# Designing an antibody Fv against a DUF5666 protein

The target is a bacterial protein containing a DUF5666 domain. The site centres on a loop between two strands, with a neighbouring strand and helical segments alongside.

Target sequence: MQRLTLFAAGLVLSTGALAHHGWSEYQSDKPLDLSGTIEQAGYEQPHGFVRLKTADNKTWLVVLAPPSRMESRGLAREMLKPGQRATVHGYPHRSKSDELRAENITIEGKKTELR

Starting Fv: VH: EVQLVESGGGLVQPGGSLRLSCAASGFTYTNGNFHWVRQAPGKGLEWVASIQPVLEEAYYADSVKGRFTISADTSKNTAYLQMNSLRAEDTAVYYCARPHDPGSISWAYWGQGTLVTVSS VL: DIQMTQSPSSLSASVGDRVTITCRASQSISNYLAWYQQKPGKAPKLLIYSASKLQSGVPSRFSGSRSGTDFTLTISSLQPEDFATYYCQQDYGLPFTFGQGTKVEIK

Predicted structure:
Amino acid sequence: MQRLTLFAAGLVLSTGALAHHGWSEYQSDKPLDLSGTIEQAGYEQPHGFVRLKTADNKTWLVVLAPPSRMESRGLAREMLKPGQRATVHGYPHRSKSDELRAENITIEGKKTELR
Amino acid sequence: EVQLVESGGGLVQPGGSLRLSCAASGFTYTNGNFHWVRQAPGKGLEWVASIQPVLEEAYYADSVKGRFTISADTSKNTAYLQMNSLRAEDTAVYYCARPHDPGSISWAYWGQGTLVTVSS
Amino acid sequence: DIQMTQSPSSLSASVGDRVTITCRASQSISNYLAWYQQKPGKAPKLLIYSASKLQSGVPSRFSGSRSGTDFTLTISSLQPEDFATYYCQQDYGLPFTFGQGTKVEIK
């Protein structure tokens, strides 16, 4: 059995069994629409992400798709940058109150399907 | 100055364990991704494992799944590779690599590598 | 898995020569291909990313191109410091995979 190590000041996770973003980890019966400004973005394997600051001053971690899927569906890396406005439709995590997995994202009127 | 430094390599018997470290300094972000790549003597490059601390995700090559565990401590900007049940074919120089920030996909930065030798 | 087939496995060339190295992906990978240079006892050094974009600090004699699933690294006028092994790598999908390498030697 592999030992997982977690530190209070930073997140240290070993992986495989615990570090997944499968759709079953999210509440598919409780969709949310979020609009806000991107504070940070990631565009590399295994999943892209944005940290989206909404009008109520809450920052959501929004899980996106792998770069290959985003690219093939027209969501280029340059579209995901700090300061960019975005709208996401997705499902909140079952246990993490500030995490959502996006089914789609809209930037400058262009909707990209991520599932 | 941006720098990656691997450590923890050495000589170990088959079935043994080693823990490698990759310390990053000079980067703007402390939550950037890390990649481990190995190179057996006289051979090409082989991806081993990757971790994305922001999403708490890690992925492994099939050749190491179940034996190796990648982790990161973002407070120290350091990644680790715990290697268990080592085999002779794991003998290699182990490099860590990473992009400059989470938005980059190019692996612009590489450490100098640390040698792992698995031998009786 | 996405296989990267690199050719040739080695070549001999003289300073000043134009050198071309090819890498073929087993499926479409868009522009998600990098080229690395590696000298003996040293870490790989990124030369080209996104198939054709030159990494900062890399001499302009290096260039990359794509035609479908075929990718090419070109050195327009080989210099003494360019004798090394070159690898392509796809970063389109997991597992990440490298070509087997091309050793460029002095003729």

Binder residues are marked HC or LC for heavy or light chain, and unmarked residues are the target's. Numbering is sequential along each chain. All structures and outcomes here are computed predictions, judged at the interface rather than measured.

At the start, the binder surrounds the target loop from Tyr43 to His47. HC Asn33 hydrogen-bonds to Glu44, HC Gln52 to the His47 backbone, and the LC Tyr92 backbone to Gln45. Each candidate is built on the best design so far, called the template.

## HC Asn31Thr/Gln52Ile and LC Tyr92Gln/Leu94Val

Once these substitutions are in the sequence, predicted affinity is far lower. HC Ile52 still lies against Pro46 but has no amide to bond with the His47 backbone, and the shorter LC Val94 no longer reaches Gln45. Either loss could contribute, and the starting design remains the template.

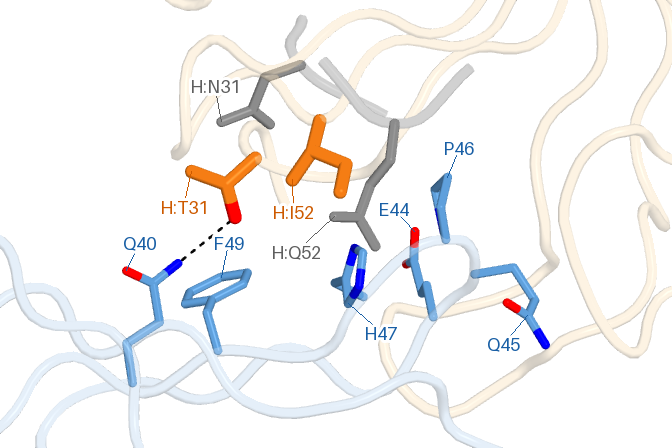
HC Gln52Ile/Asn31Thr near target Gln40, Pro46 and His47, with old side chains gray, new ones orange and target residues blue. Each close-up shows one of several predicted models, with close polar atoms joined by dashes; a bond that most other predictions lack is treated as absent in the text.

## HC Asn33Thr/Ile105Thr

For this candidate, modelled affinity falls relative to the template. HC Thr33 keeps the hydrogen bond to Glu44 but loses the packing, while HC Thr105 leaves Tyr43 and Glu44 for Gln45 and Pro67. Thinner cover over Glu44 may be the cost in this setting.

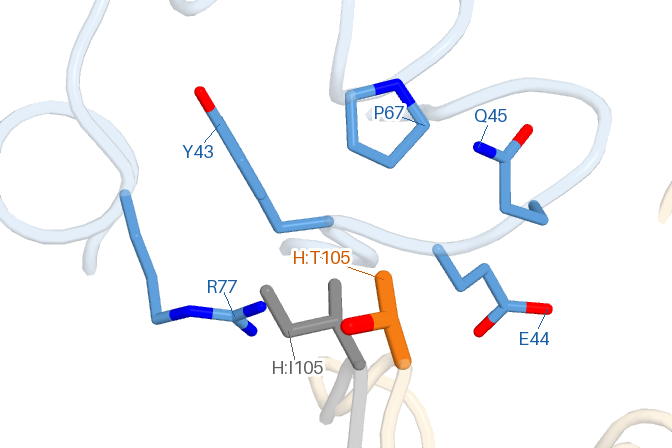
HC Ile105Thr with target Tyr43, Glu44, Gln45 and Pro67.

## HC Gly103Met and LC Tyr32Trp

Take HC Gly103Met with LC Tyr32Trp: the pair helps predicted binding. HC Met103 keeps glycine's backbone hydrogen bond to Arg77 and lays a flexible, nonpolar side chain across Ala41, Gly42, Tyr43 and Arg77. LC Trp32 stays on Pro67 and Glu71, extends to Ser68 and hydrogen-bonds to Glu71. Both plausibly help by covering more surface, and both enter the template.

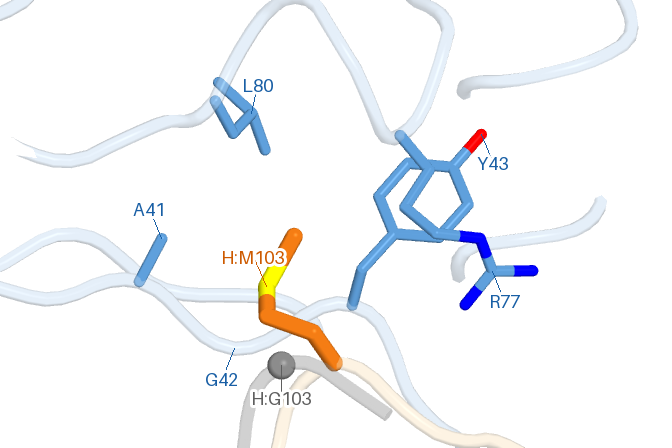
HC Gly103Met with target Ala41, Gly42, Tyr43 and Arg77.

## HC Tyr59Ile and LC Tyr92Phe/Gly93Pro/Phe96Arg

Within the binder, these changes leave computed affinity about the same. HC Ile59 cannot make tyrosine's hydrogen bond to His47, and LC Arg96 only grazes Gln45. LC Phe92 keeps its backbone bond to Gln45 and adds contact with Glu71, which may partly compensate. None is carried forward.

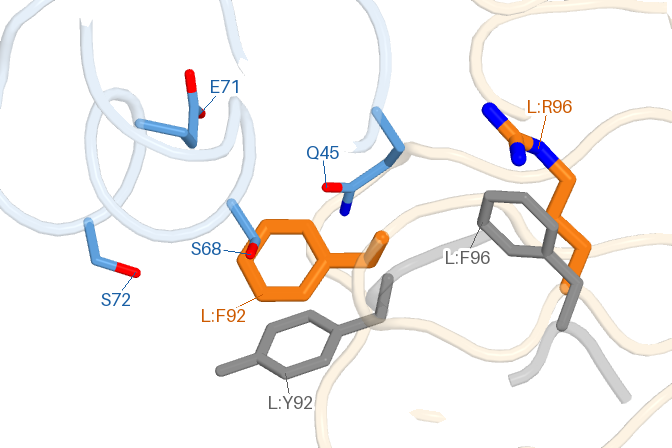
LC Tyr92Phe/Phe96Arg with target Gln45, Ser68 and Glu71.

## HC Asn33Ile/Met103Gln

With HC Asn33Ile/Met103Gln introduced, predicted affinity drops sharply. HC Ile33 rests on Glu44 but cannot make asparagine's hydrogen bonds to that residue and the Gln45 backbone. HC Gln103 reaches the Leu80 backbone, giving up Gly42, Tyr43 and the bond to Arg77. Both substitutions seem to loosen the hold around the central loop, and the template stands.

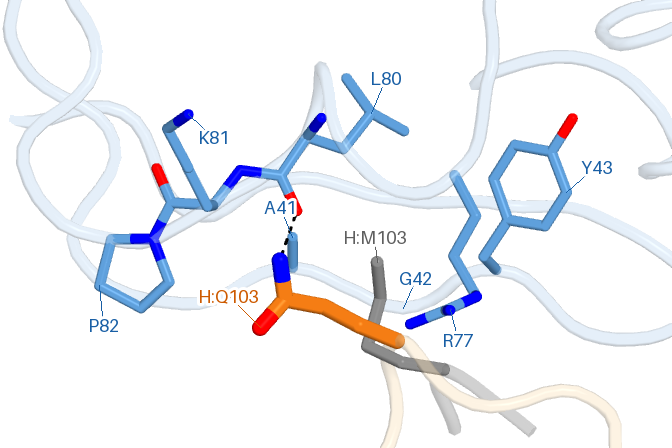
HC Met103Gln with target Ala41, Tyr43, Arg77 and Leu80.

## HC Tyr59Phe/Pro102Tyr

Once HC Tyr59Phe/Pro102Tyr is in place, expected affinity is essentially unchanged. Removing the hydroxyl at HC 59 removes its bond to His47, while HC Tyr102 adds packing against Gln40 and Phe49 and preserves the backbone pairing with Tyr43. Gain and loss may cancel, and neither substitution is kept.

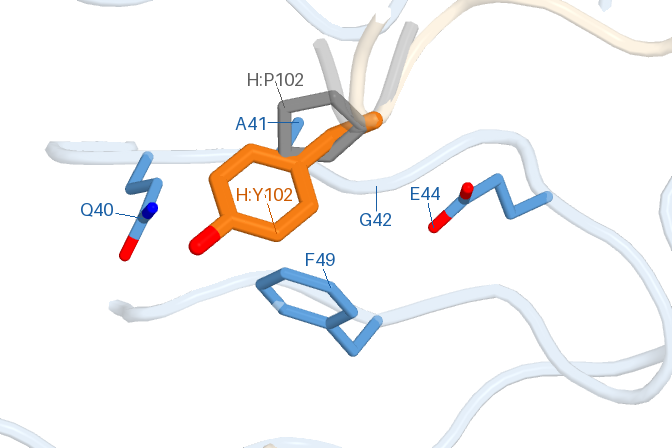
HC Pro102Tyr with target Gln40, Glu44 and Phe49.

## HC Asp101Gly/Ser104Tyr

For the HC Asp101Gly/Ser104Tyr candidate, predicted affinity stays about level. Both original residues only brush the target. HC Gly101 makes no lasting contact, and even the large HC Tyr104 merely skims Tyr43, so these side chains probably contribute little. The template is unchanged.

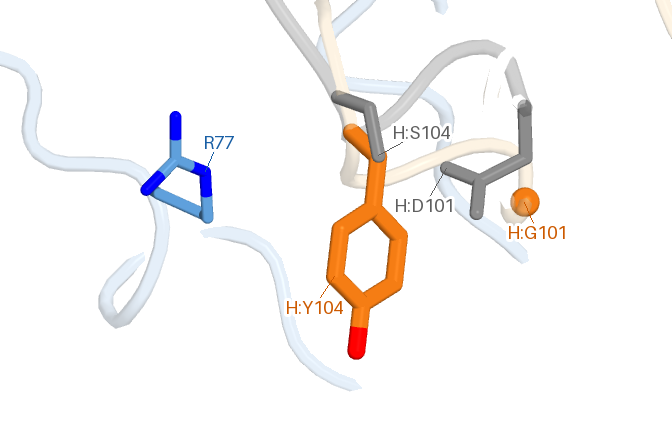
HC Ser104Tyr/Asp101Gly with target Arg77.

## HC Pro102Met and LC Tyr92His

Consider HC Pro102Met with LC Tyr92His: together they improve modelled binding. HC Met102 retains the backbone pairing with Tyr43 and adds side-chain contact with Glu44 and Phe49, while LC His92 reproduces tyrosine's contacts with Gln45 and Ser68. The added packing is a plausible cause, but the binder also shifts and neither substitution is tested alone. This becomes the template.

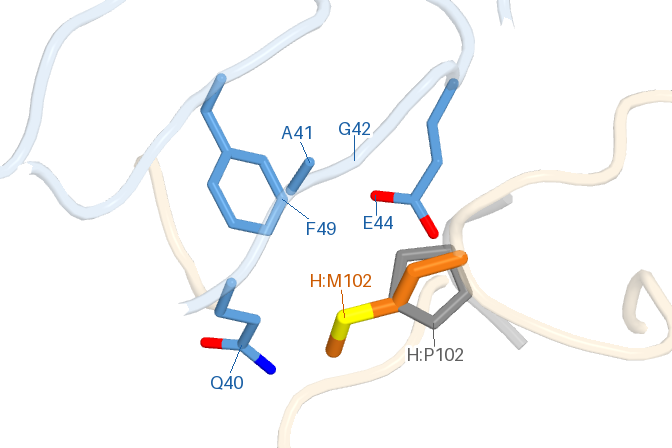
HC Pro102Met with target Gln40, Glu44 and Phe49.

## HC Leu55His/Glu56Tyr/Ser104Asn and LC Gly93Ala

Within the new template, these substitutions greatly decrease predicted affinity. HC Tyr56 touches Lys96 but loses glutamate's salt bridge to it, along with a backbone bond to His21. The more polar HC His55 loses Leu61. Since HC 104 and LC 93 hardly meet the target, the lost charge pair and nonpolar contact are the likelier causes.

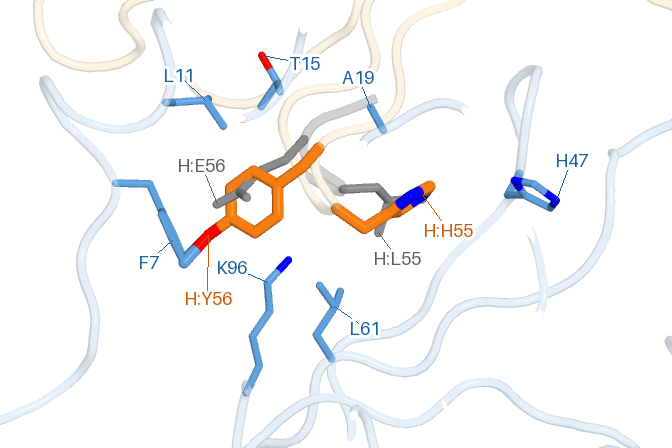
HC Leu55His/Glu56Tyr with target His47, Leu61 and Lys96.

## HC Asn33Gln/Leu55Lys

With HC Asn33Gln/Leu55Lys introduced, computed affinity falls. HC Gln33 keeps the bond to the Gln45 backbone, and HC Lys55 gains a salt bridge to Glu44 and a bond to the His47 backbone. However, the lysine leaves Val63, and HC Gln52 loses its hold on Pro46 and His47. The new polar contacts apparently do not repay those losses, so the template stays.

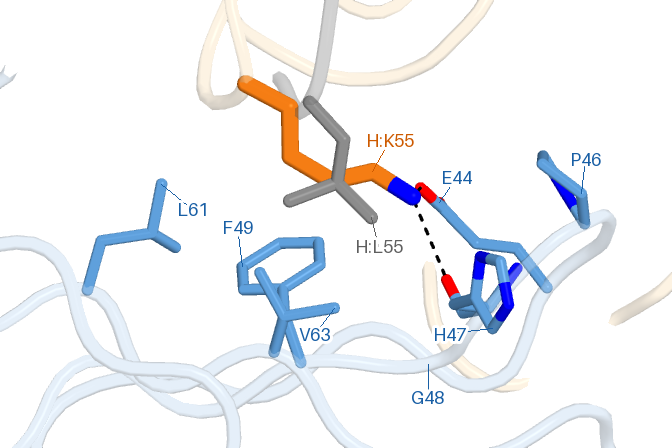
HC Leu55Lys with target Glu44, His47, Phe49, Leu61 and Val63.

## HC Ile51Leu and LC Leu94Tyr

Once this pair is in the sequence, predicted affinity is lower. HC 51 has no stable target contact in either form, and LC Tyr94 adds Gln45 to its packing on Pro46, so the local contacts do not explain the decline. It may come from a shift of the binder that breaks the bond from HC Gln52 to His47 and takes HC Leu55 off Val63.

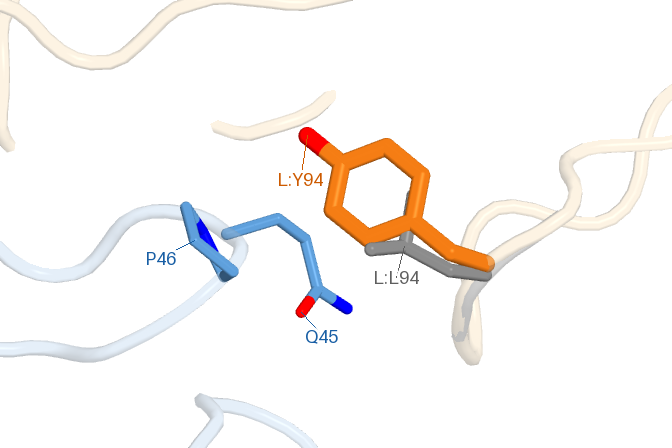
LC Leu94Tyr with target Gln45 and Pro46.

## HC Asn33Glu/Tyr59His

For HC Asn33Glu/Tyr59His, expected affinity falls below the template's. HC Glu33 still bonds to the Gln45 backbone but puts a negative charge beside Glu44, which is probably repulsive. HC His59 sits on Pro46 as tyrosine does. Elsewhere, HC Gln52 and LC His92 lose hydrogen bonds to the central loop.

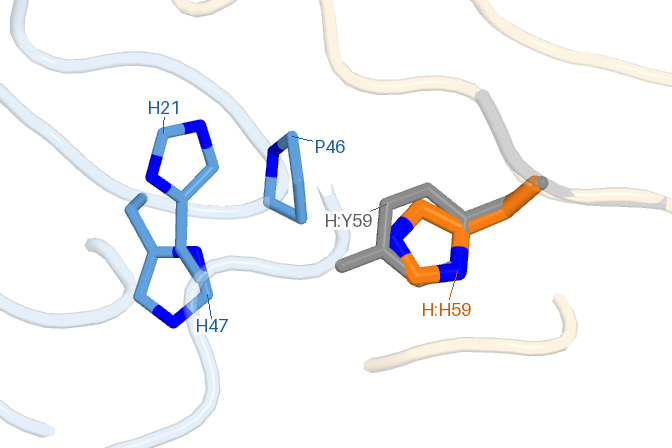
HC Tyr59His with target His21, Pro46 and His47.

## HC Asn33Thr/Val54Ile/Ile105Thr and LC Phe96Tyr

Now take these substitutions together: they help predicted binding and become the template. HC Ile54 keeps Phe49 and exchanges Leu61 for Arg51, while LC Tyr96 stays against Gln45. HC Thr33 trades a bond to the Gln45 backbone for packing on Glu44, which HC Thr105 releases while holding Gln45 and Pro67.

The same threonines are unfavourable in the starting design, so their effect seems to depend on their surroundings, or else the accompanying substitutions outweigh them. The contacts do not settle which.

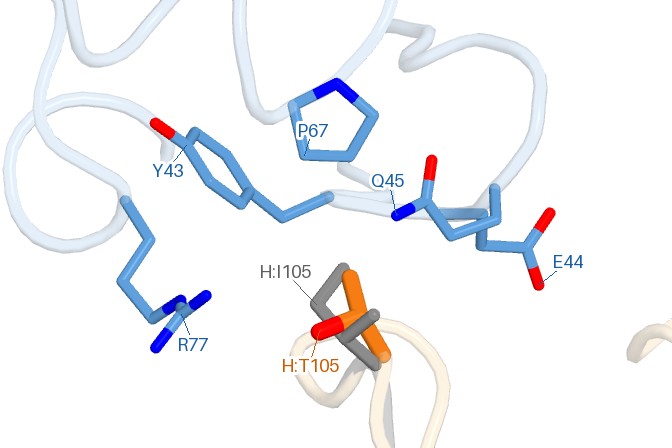
HC Ile105Thr with target Tyr43, Glu44, Gln45 and Pro67.

## HC Glu57Lys and LC Tyr96Phe

Within the binder, this pair hardly alters modelled affinity. Reversing the charge at HC 57 replaces a hydrogen bond to His47 with a salt bridge to Glu25, perhaps an even exchange. LC Phe96 covers Gln45 without needing a hydroxyl. The template is retained.

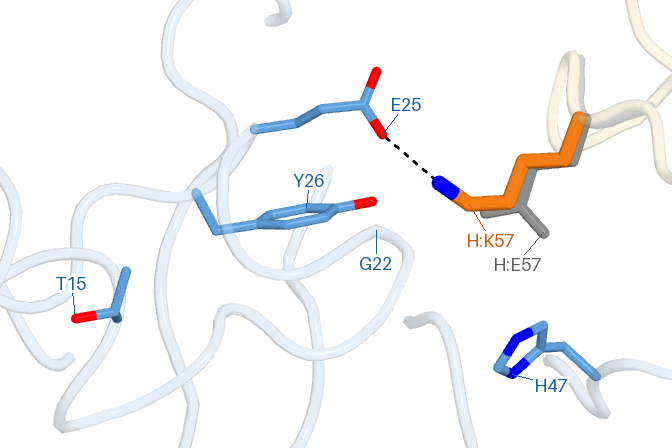
HC Glu57Lys with target Glu25, Tyr26 and His47.

## HC Tyr59Asn and LC Tyr96Met

With HC Tyr59Asn and LC Tyr96Met introduced, predicted affinity holds roughly steady. The small HC Asn59 loses the His47 bond and most contact with Pro46, though HC Glu57 moves onto that proline and may compensate. LC Met96 takes the ring's place against Gln45. Neither substitution is adopted.

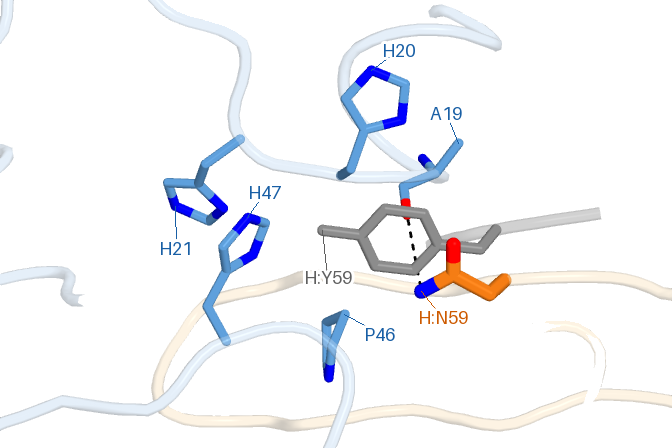
HC Tyr59Asn with target His20, Pro46 and His47.

## The resulting design and what the target wants

The best design carries HC Asn33Thr/Val54Ile/Pro102Met/Gly103Met/Ile105Thr and LC Tyr32Trp/Tyr92His/Phe96Tyr. It is predicted to bind far better than the start, with a confidently modelled interface.

Final Fv: VH: EVQLVESGGGLVQPGGSLRLSCAASGFTYTNGTFHWVRQAPGKGLEWVASIQPILEEAYYADSVKGRFTISADTSKNTAYLQMNSLRAEDTAVYYCARPHDMMSTSWAYWGQGTLVTVSS VL: DIQMTQSPSSLSASVGDRVTITCRASQSISNWLAWYQQKPGKAPKLLIYSASKLQSGVPSRFSGSRSGTDFTLTISSLQPEDFATYYCQQDHGLPYTFGQGTKVEIK

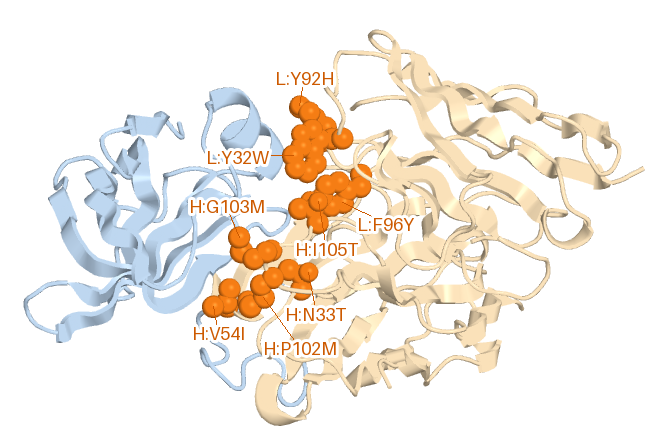
The whole final complex, with the target pale blue, the binder pale orange and side chains that differ from the start as orange spheres.

The predictions favour hydrogen bonds to the central loop, with broad packing on either side. HC Gln52 supplies an amide for Glu44 and the His47 backbone. Methionines at HC 102 and 103 cover Phe49 and the stretch from Ala41 to Glu44 while preserving backbone bonds, and LC Trp32 offers a large ring to Pro67, Ser68 and Glu71. Aliphatic residues at HC 54 and 55 suit the patch around Phe49, Leu61 and Val63, and an acid at HC 56 pairs with Lys96. Because substitutions come in groups, each preference is an inference.

HC 33 appears best kept small and polar, with threonine there and at HC 105 favoured only in some combinations. HC 59 and LC 96 tolerate varied side chains. The predictions argue against an acid beside Glu44, isoleucine at HC 33 or 52, polar replacements for HC Leu55 or HC Met103, and giving up the salt bridge to Lys96.